The target is an HNH endonuclease from Chlorobiaceae, possibly a single domain of it.

Target sequence: MAYYRVGDPIVYHKPKSSTSPGPRAKDIYPLANGEHYHYVVDKFWKVTSVNNDGTIEVVTRTGKKHKLPVNDPNISKAHPLKQFLNRKRFPN

Starting nanobody, numbered sequentially along the chain: QVQLVETGGGLVQAGGSLRLSCAASGNILSYFNNGWYRQAPGKQRELVAAIFVNGGTHYADSVQGRFTISRDNAKNAVYLQMNSLTPEDTAVYFCNAWPPGQSPFSRRGLYWGQGTQVTVSS

Predicted complex (target, then binder):
Amino acid sequence: MAYYRVGDPIVYHKPKSSTSPGPRAKDIYPLANGEHYHYVVDKFWKVTSVNNDGTIEVVTRTGKKHKLPVNDPNISKAHPLKQFLNRKRFPN
Amino acid sequence: QVQLVETGGGLVQAGGSLRLSCAASGNILSYFNNGWYRQAPGKQRELVAAIFVNGGTHYADSVQGRFTISRDNAKNAVYLQMNSLTPEDTAVYFCNAWPPGQSPFSRRGLYWGQGTQVTVSS
């Protein structure tokens, strides 16, 4: 079971589908509906709350808040090197 | 953006039935494989049933013959009919979507719902 603390930096592997993946898109896969793509964008968030119900709350760089189950498969903890390389993408 | 929302969970007595629904925003669900998963307290999330873009299905041994996955592409929804429920089926049930040609357990970045609680009392 994953363990989190308030202030922890995380990477959220956000799934997207669109006609025009941006420069940060990873794992781009063309869909059968033509010129549409599935891809992944890494988002860099911080834990703001660890709840008793098995969820965490996080804040995005723009200040949006999300509530996520601690077992959400799209969460990973940011390795120290990844934190350093992406330090300006995390919320202050 | 695509969001998946599960409904239909609740409390049911052993031997009973429930039907879970997973609705997607956006009209792209038919281009993905879809699955139902469950996670009981203290356990790992496990695949319960899958339906592929070609209509093929797969079931975990523990639910084979009791659960049926189906998809309605016109309604952009996936369903799980659960019959002959036992207390061991108690869990949070999640739906997901993943692109063809990839494993439902491959890396990250698949579409997941937030889950719906199913509780089966003895």

All structures and binding outcomes here are computed, and none has been tested by experiment.

The first design carries p.Tyr111Trp in CDR3, where the tyrosine packs against target Pro15, Lys16 and His38 and hydrogen-bonds to target Lys16 and Ser17. Predicted affinity is essentially unchanged, and the starting nanobody remains the running best. The variant cannot be placed reliably on the target, so whether tryptophan preserves these contacts is unknown.

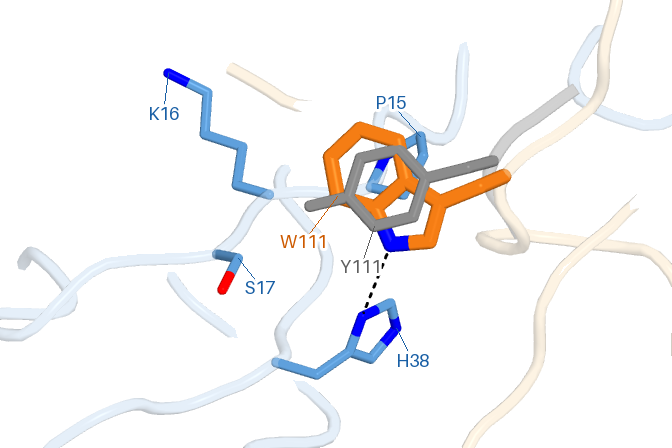
p.Tyr111Trp beside target Pro15, Lys16, Ser17 and His38, with the old side chain gray, the new one orange and target residues blue. Only one of the repeated predictions is pictured each time, with dashes for its possible hydrogen bonds; only those that persist from model to model count as bonds in the text.

The next design combines p.Pro99Asp and p.Arg108Gly in CDR3. Pro99 rests on target Tyr29 and His38, and Arg108 on target His13. The pair is disfavored by the calculation, and its binding geometry is uncertain. A charge against aromatic rings or a more flexible loop could be responsible, but the two effects cannot be separated.

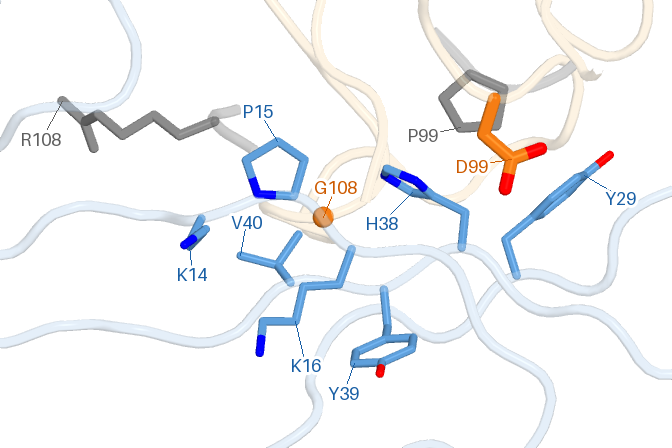
p.Pro99Asp and p.Arg108Gly overlaid on the earlier pose, near target residues including Tyr29, His38 and Val40.

In p.Phe32Asn with p.Gly109Ser, CDR1 loses a ring that lies against target Leu31 and His38, and CDR3 loses a glycine whose backbone hydrogen-bonds to target His38 and Asn74. This design is predicted to bind more weakly. No dependable pose emerges; reduced nonpolar packing and crowding at the glycine are both plausible causes.

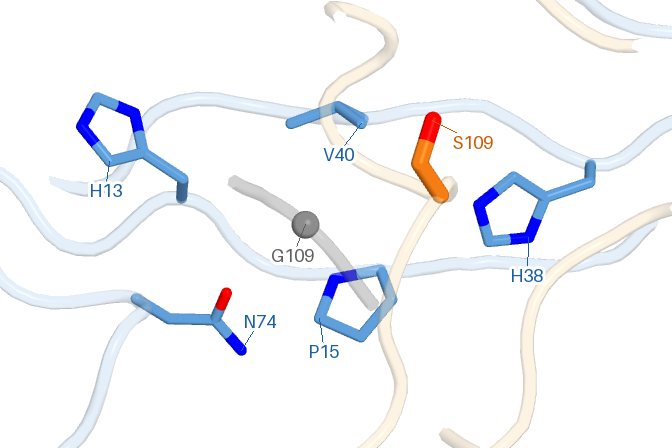
p.Gly109Ser overlaid on the earlier pose, near target His13, Pro15, His38, Val40 and Asn74.

The mutation p.Gly109Tyr alters that same hydrogen-bonding glycine on its own. Predicted affinity falls. The new contacts are unresolved, but a backbone this close to the target may leave little room for a side chain, which would also fit the serine result.

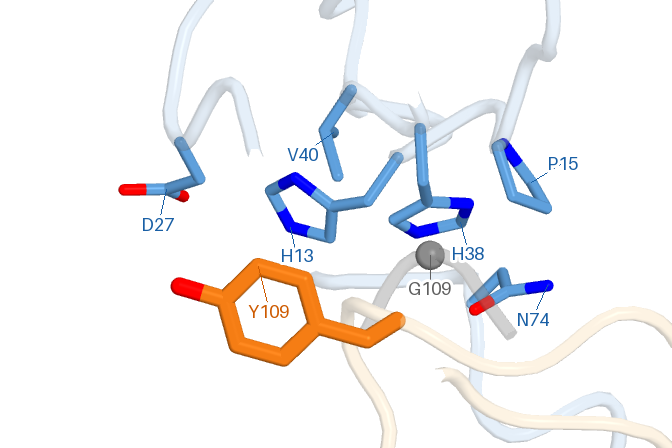
p.Gly109Tyr among target residues including His13, His38, Val40 and Asn74.

Another design pairs p.Ile28Gln, at a CDR1 residue that grazes target Ser17, with p.Arg108Ile, at the contact with target His13. It is expected to be a weaker binder. Its placement is uncertain, and neither mutation can be singled out as the cause.

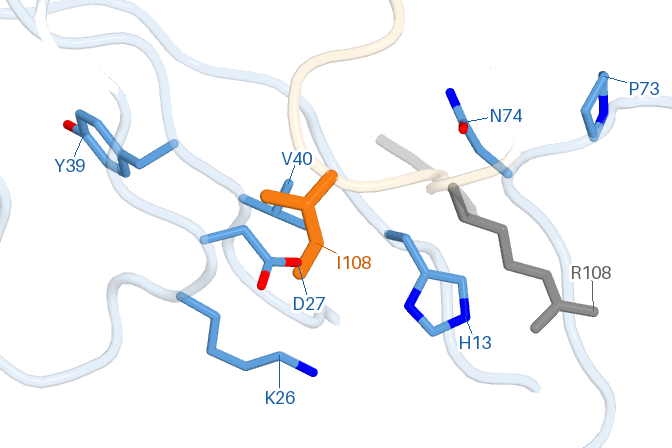
p.Arg108Ile overlaid on the earlier pose, near target residues including His13, Val40 and Asn74.

In CDR3, p.Leu110Met replaces a leucine that hydrogen-bonds to target Asn74 through its backbone. The mutation is expected to enhance affinity, and this design becomes the running best. Met110 keeps the backbone bond, while the binder's framework Arg45 loses its hydrogen bond to the side chain of target Asn71. The flexible methionine may fit more easily, although the contacts do not explain the gain.

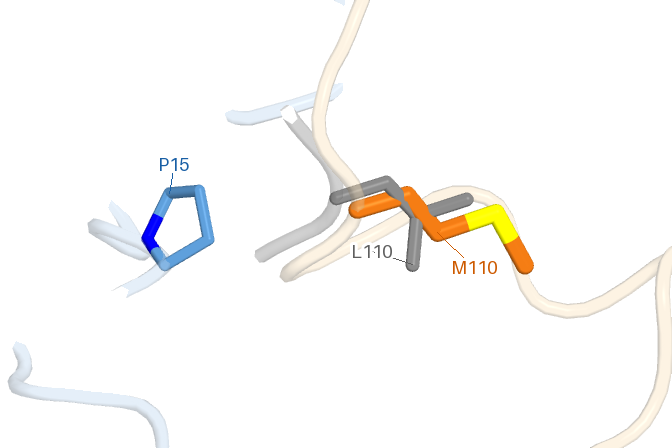
p.Leu110Met near target Pro15.

On the Met110 background, p.Arg108Thr shortens the side chain lying against target His13 and removes its charge. The calculation shows no clear preference, so Arg108 stays. Threonine also packs against target His13, suggesting that this contact needs neither the length nor the charge of arginine.

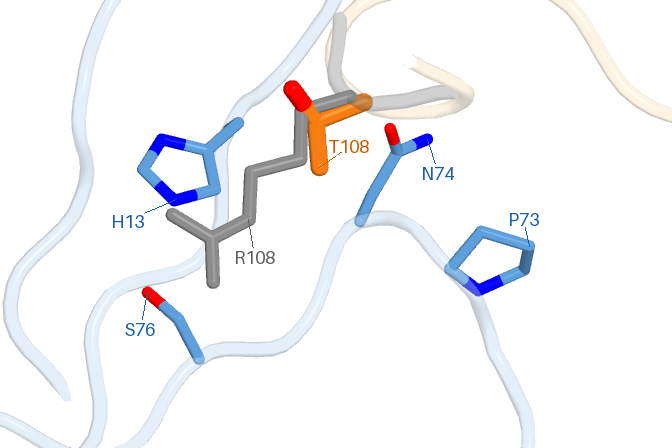
p.Arg108Thr with target His13, Pro73, Asn74 and Ser76.

The mutations p.Pro99Leu and p.Tyr111Glu together replace the proline on target Tyr29 and His38 and the tyrosine that engages target Pro15, Lys16, Ser17 and His38. Predicted affinity falls sharply, and the complex is poorly defined. Leucine lacks proline's backbone constraint and glutamate lacks tyrosine's flat packing surface, so either could contribute.

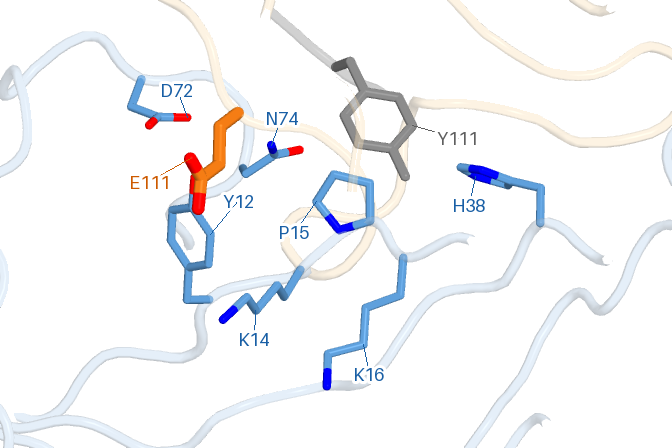
p.Tyr111Glu overlaid on the earlier pose, near target residues including Pro15, Lys16 and His38.

With p.Gln102Lys, a positive charge replaces a CDR3 glutamine that only brushes target Asp27. The design is expected to be a much weaker binder. There is no reliable pose to explain the loss, but a nearby acidic residue is evidently not enough to make lysine favorable.

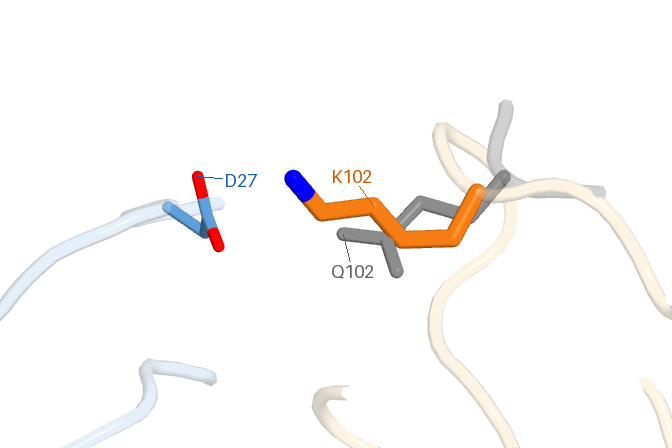
p.Gln102Lys overlaid on the earlier pose, near target Asp27.

The pair p.Phe32Ile and p.Tyr111Ile replaces two aromatic binder residues that both touch target His38, the former also reaching target Leu31 and the latter target Pro15 to Ser17. It is strongly disfavored by the calculation. The new arrangement is unresolved, but hydrophobicity alone appears insufficient at one or both sites, since branched isoleucine offers neither a flat ring nor a hydroxyl.

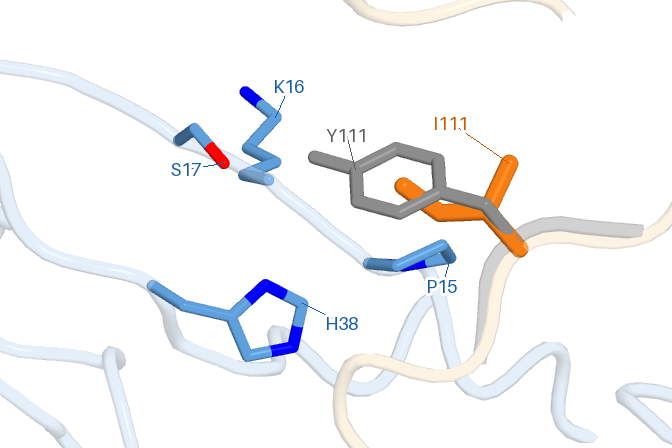
p.Tyr111Ile overlaid on the earlier pose, with target Pro15, Lys16, Ser17 and His38.

Next, p.Phe32Ala trims the side chain on target Leu31 and His38, while p.Pro99Trp enlarges the one on target Tyr29 and His38. This design is predicted to bind far more weakly, and no trustworthy pose is found. Adding a ring at one position apparently does not make up for removing the other, and may be harmful in itself.

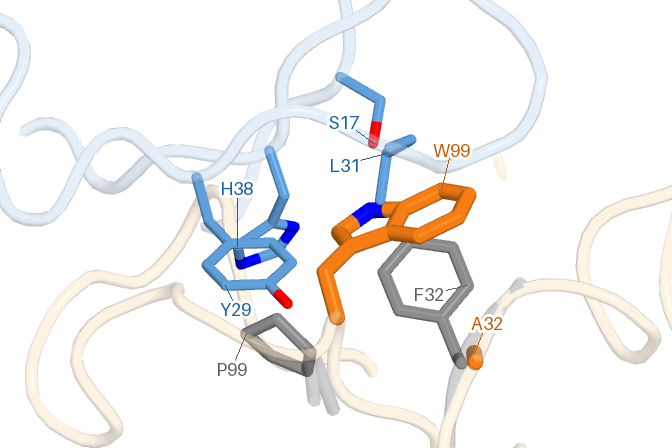
p.Phe32Ala and p.Pro99Trp overlaid on the earlier pose, with target Ser17, Tyr29, Leu31 and His38.

The single mutation p.Pro99Arg puts a long, charged side chain at the contact with target Tyr29 and His38. It is expected to reduce affinity greatly. Although arginine's contacts cannot be assigned, all the replacements so far are consistent with a need for proline's compact ring and rigid backbone.

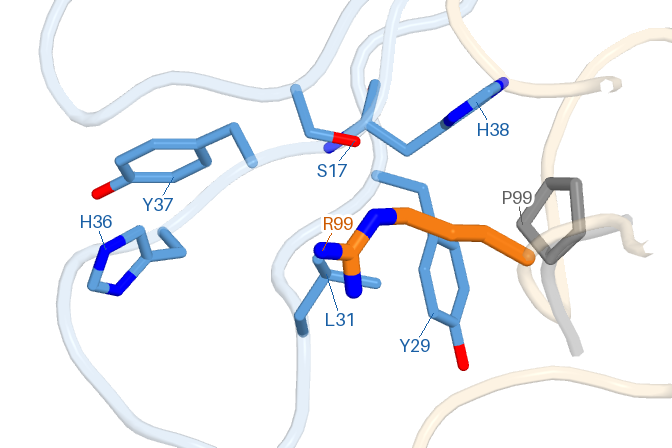
p.Pro99Arg overlaid on the earlier pose, near target residues including Tyr29, Leu31 and His38.

In CDR1, p.Tyr31Ser removes a ring that packs against target Ala32 and Asn33. Predicted affinity drops steeply. The variant has no well-defined pose, and serine, despite keeping a hydroxyl, is probably too small to cover this target loop.

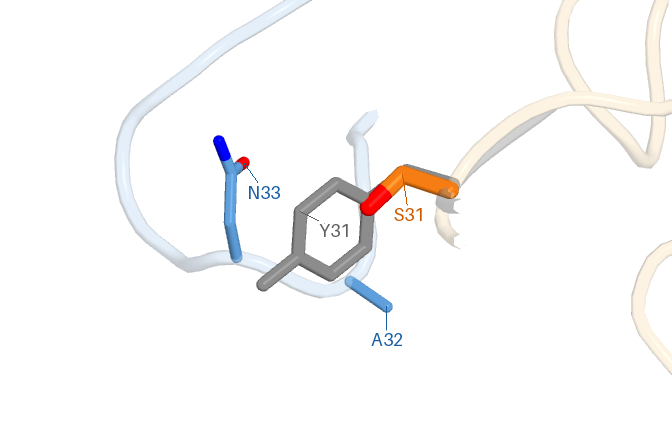
p.Tyr31Ser overlaid on the earlier pose, with target Ala32 and Asn33.

The mutation p.Ile28Val removes one carbon from a residue in marginal contact with target Ser17 and Asn33. The design is strongly disfavored by the calculation and cannot be positioned with confidence. Such light contacts do not account for the loss. Ile28 may instead support the shape of CDR1, which would also fit the earlier design containing glutamine there.

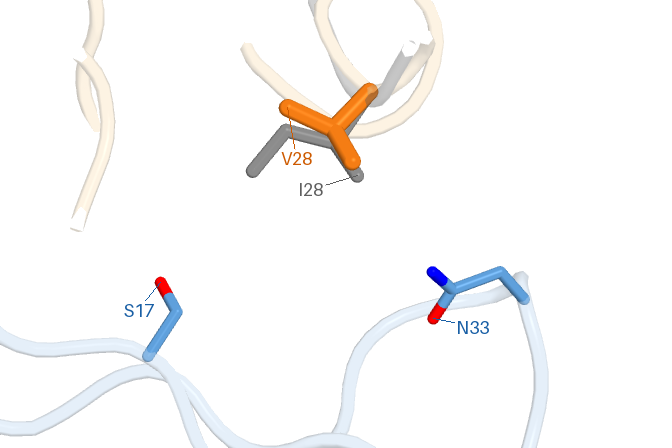
p.Ile28Val overlaid on the earlier pose, with target Ser17 and Asn33.

In CDR3, p.Arg107Leu replaces an arginine that just reaches target Pro73 and Asn74. The design is predicted to bind more tightly and becomes the running best, carrying Leu107 and Met110. Leucine now packs against target Pro73, whose nonpolar ring probably suits it better than it does a charged side chain.

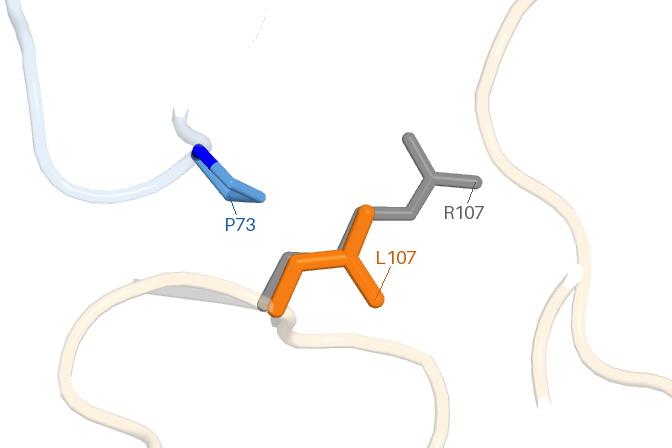
p.Arg107Leu with target Pro73.

On that background, p.Gln102Ala and p.Phe105Tyr change two CDR3 residues that have no persistent contact with the target. The design is expected to be a much stronger binder, and both mutations are kept. Ala102 packs against target Tyr29, while Tyr105 still makes no lasting contact. The binder's Pro100 shifts from target Tyr29 to Leu31, and its Gly109 regains the backbone hydrogen bond to target His38. A small residue at 102 may let the loop settle closer, in keeping with the lysine result, but neither mutation is tested alone.

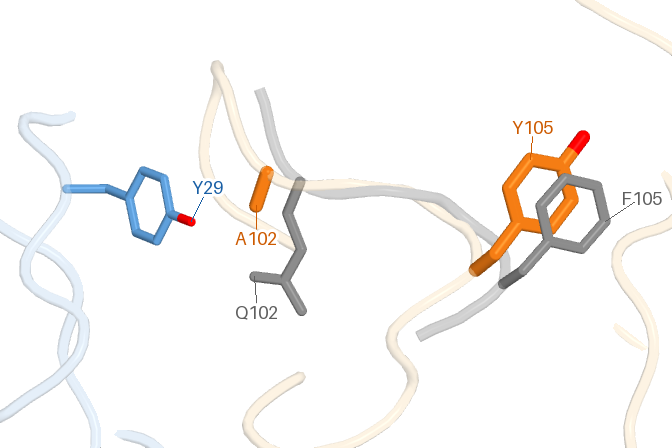
p.Gln102Ala and p.Phe105Tyr, with target Tyr29.

This design, carrying p.Gln102Ala, p.Phe105Tyr, p.Arg107Leu and p.Leu110Met, is the best overall. Its interface is modelled with confidence, and it is predicted to bind far more tightly than the starting nanobody.

Final sequence: QVQLVETGGGLVQAGGSLRLSCAASGNILSYFNNGWYRQAPGKQRELVAAIFVNGGTHYADSVQGRFTISRDNAKNAVYLQMNSLTPEDTAVYFCNAWPPGASPYSLRGMYWGQGTQVTVSS

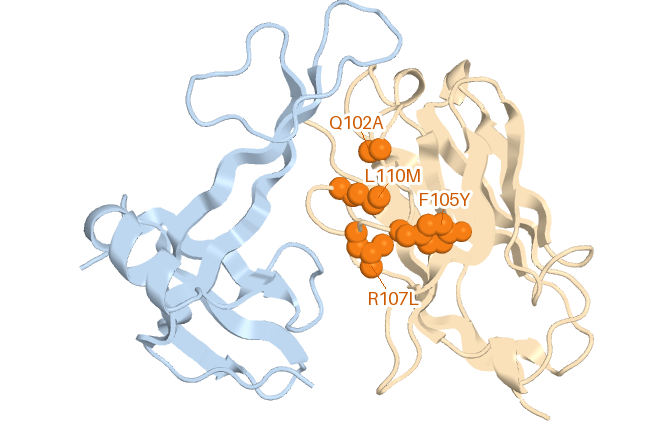
The final complex, with the target pale blue, the binder pale orange and side chains that differ from the start as orange spheres.

The predictions favor a binder that covers the target's Tyr29 to Asn33 loop and His38 with rings and compact nonpolar side chains: Tyr31, Phe32, Pro99, Pro100 and Ala102. They also favor an aromatic residue at binder position 111 against target Pro15 to Ser17, although the evidence for Phe32, Ala102 and Tyr111 rests largely on paired mutations. Target Pro73 suits nonpolar packing from Leu107 and framework Trp112, while framework Gln39 and Arg45 hydrogen-bond to target Asn71. Glycine at binder position 109 and methionine at 110 are preferred where the backbone bonds to target His38 and Asn74, and position 108 accepts arginine or threonine. On the binder, the calculations argue against replacing Pro99, adding bulk at 109, placing lysine at 102, removing the aromatic rings at the interface, or shortening Ile28, however slight its contact appears.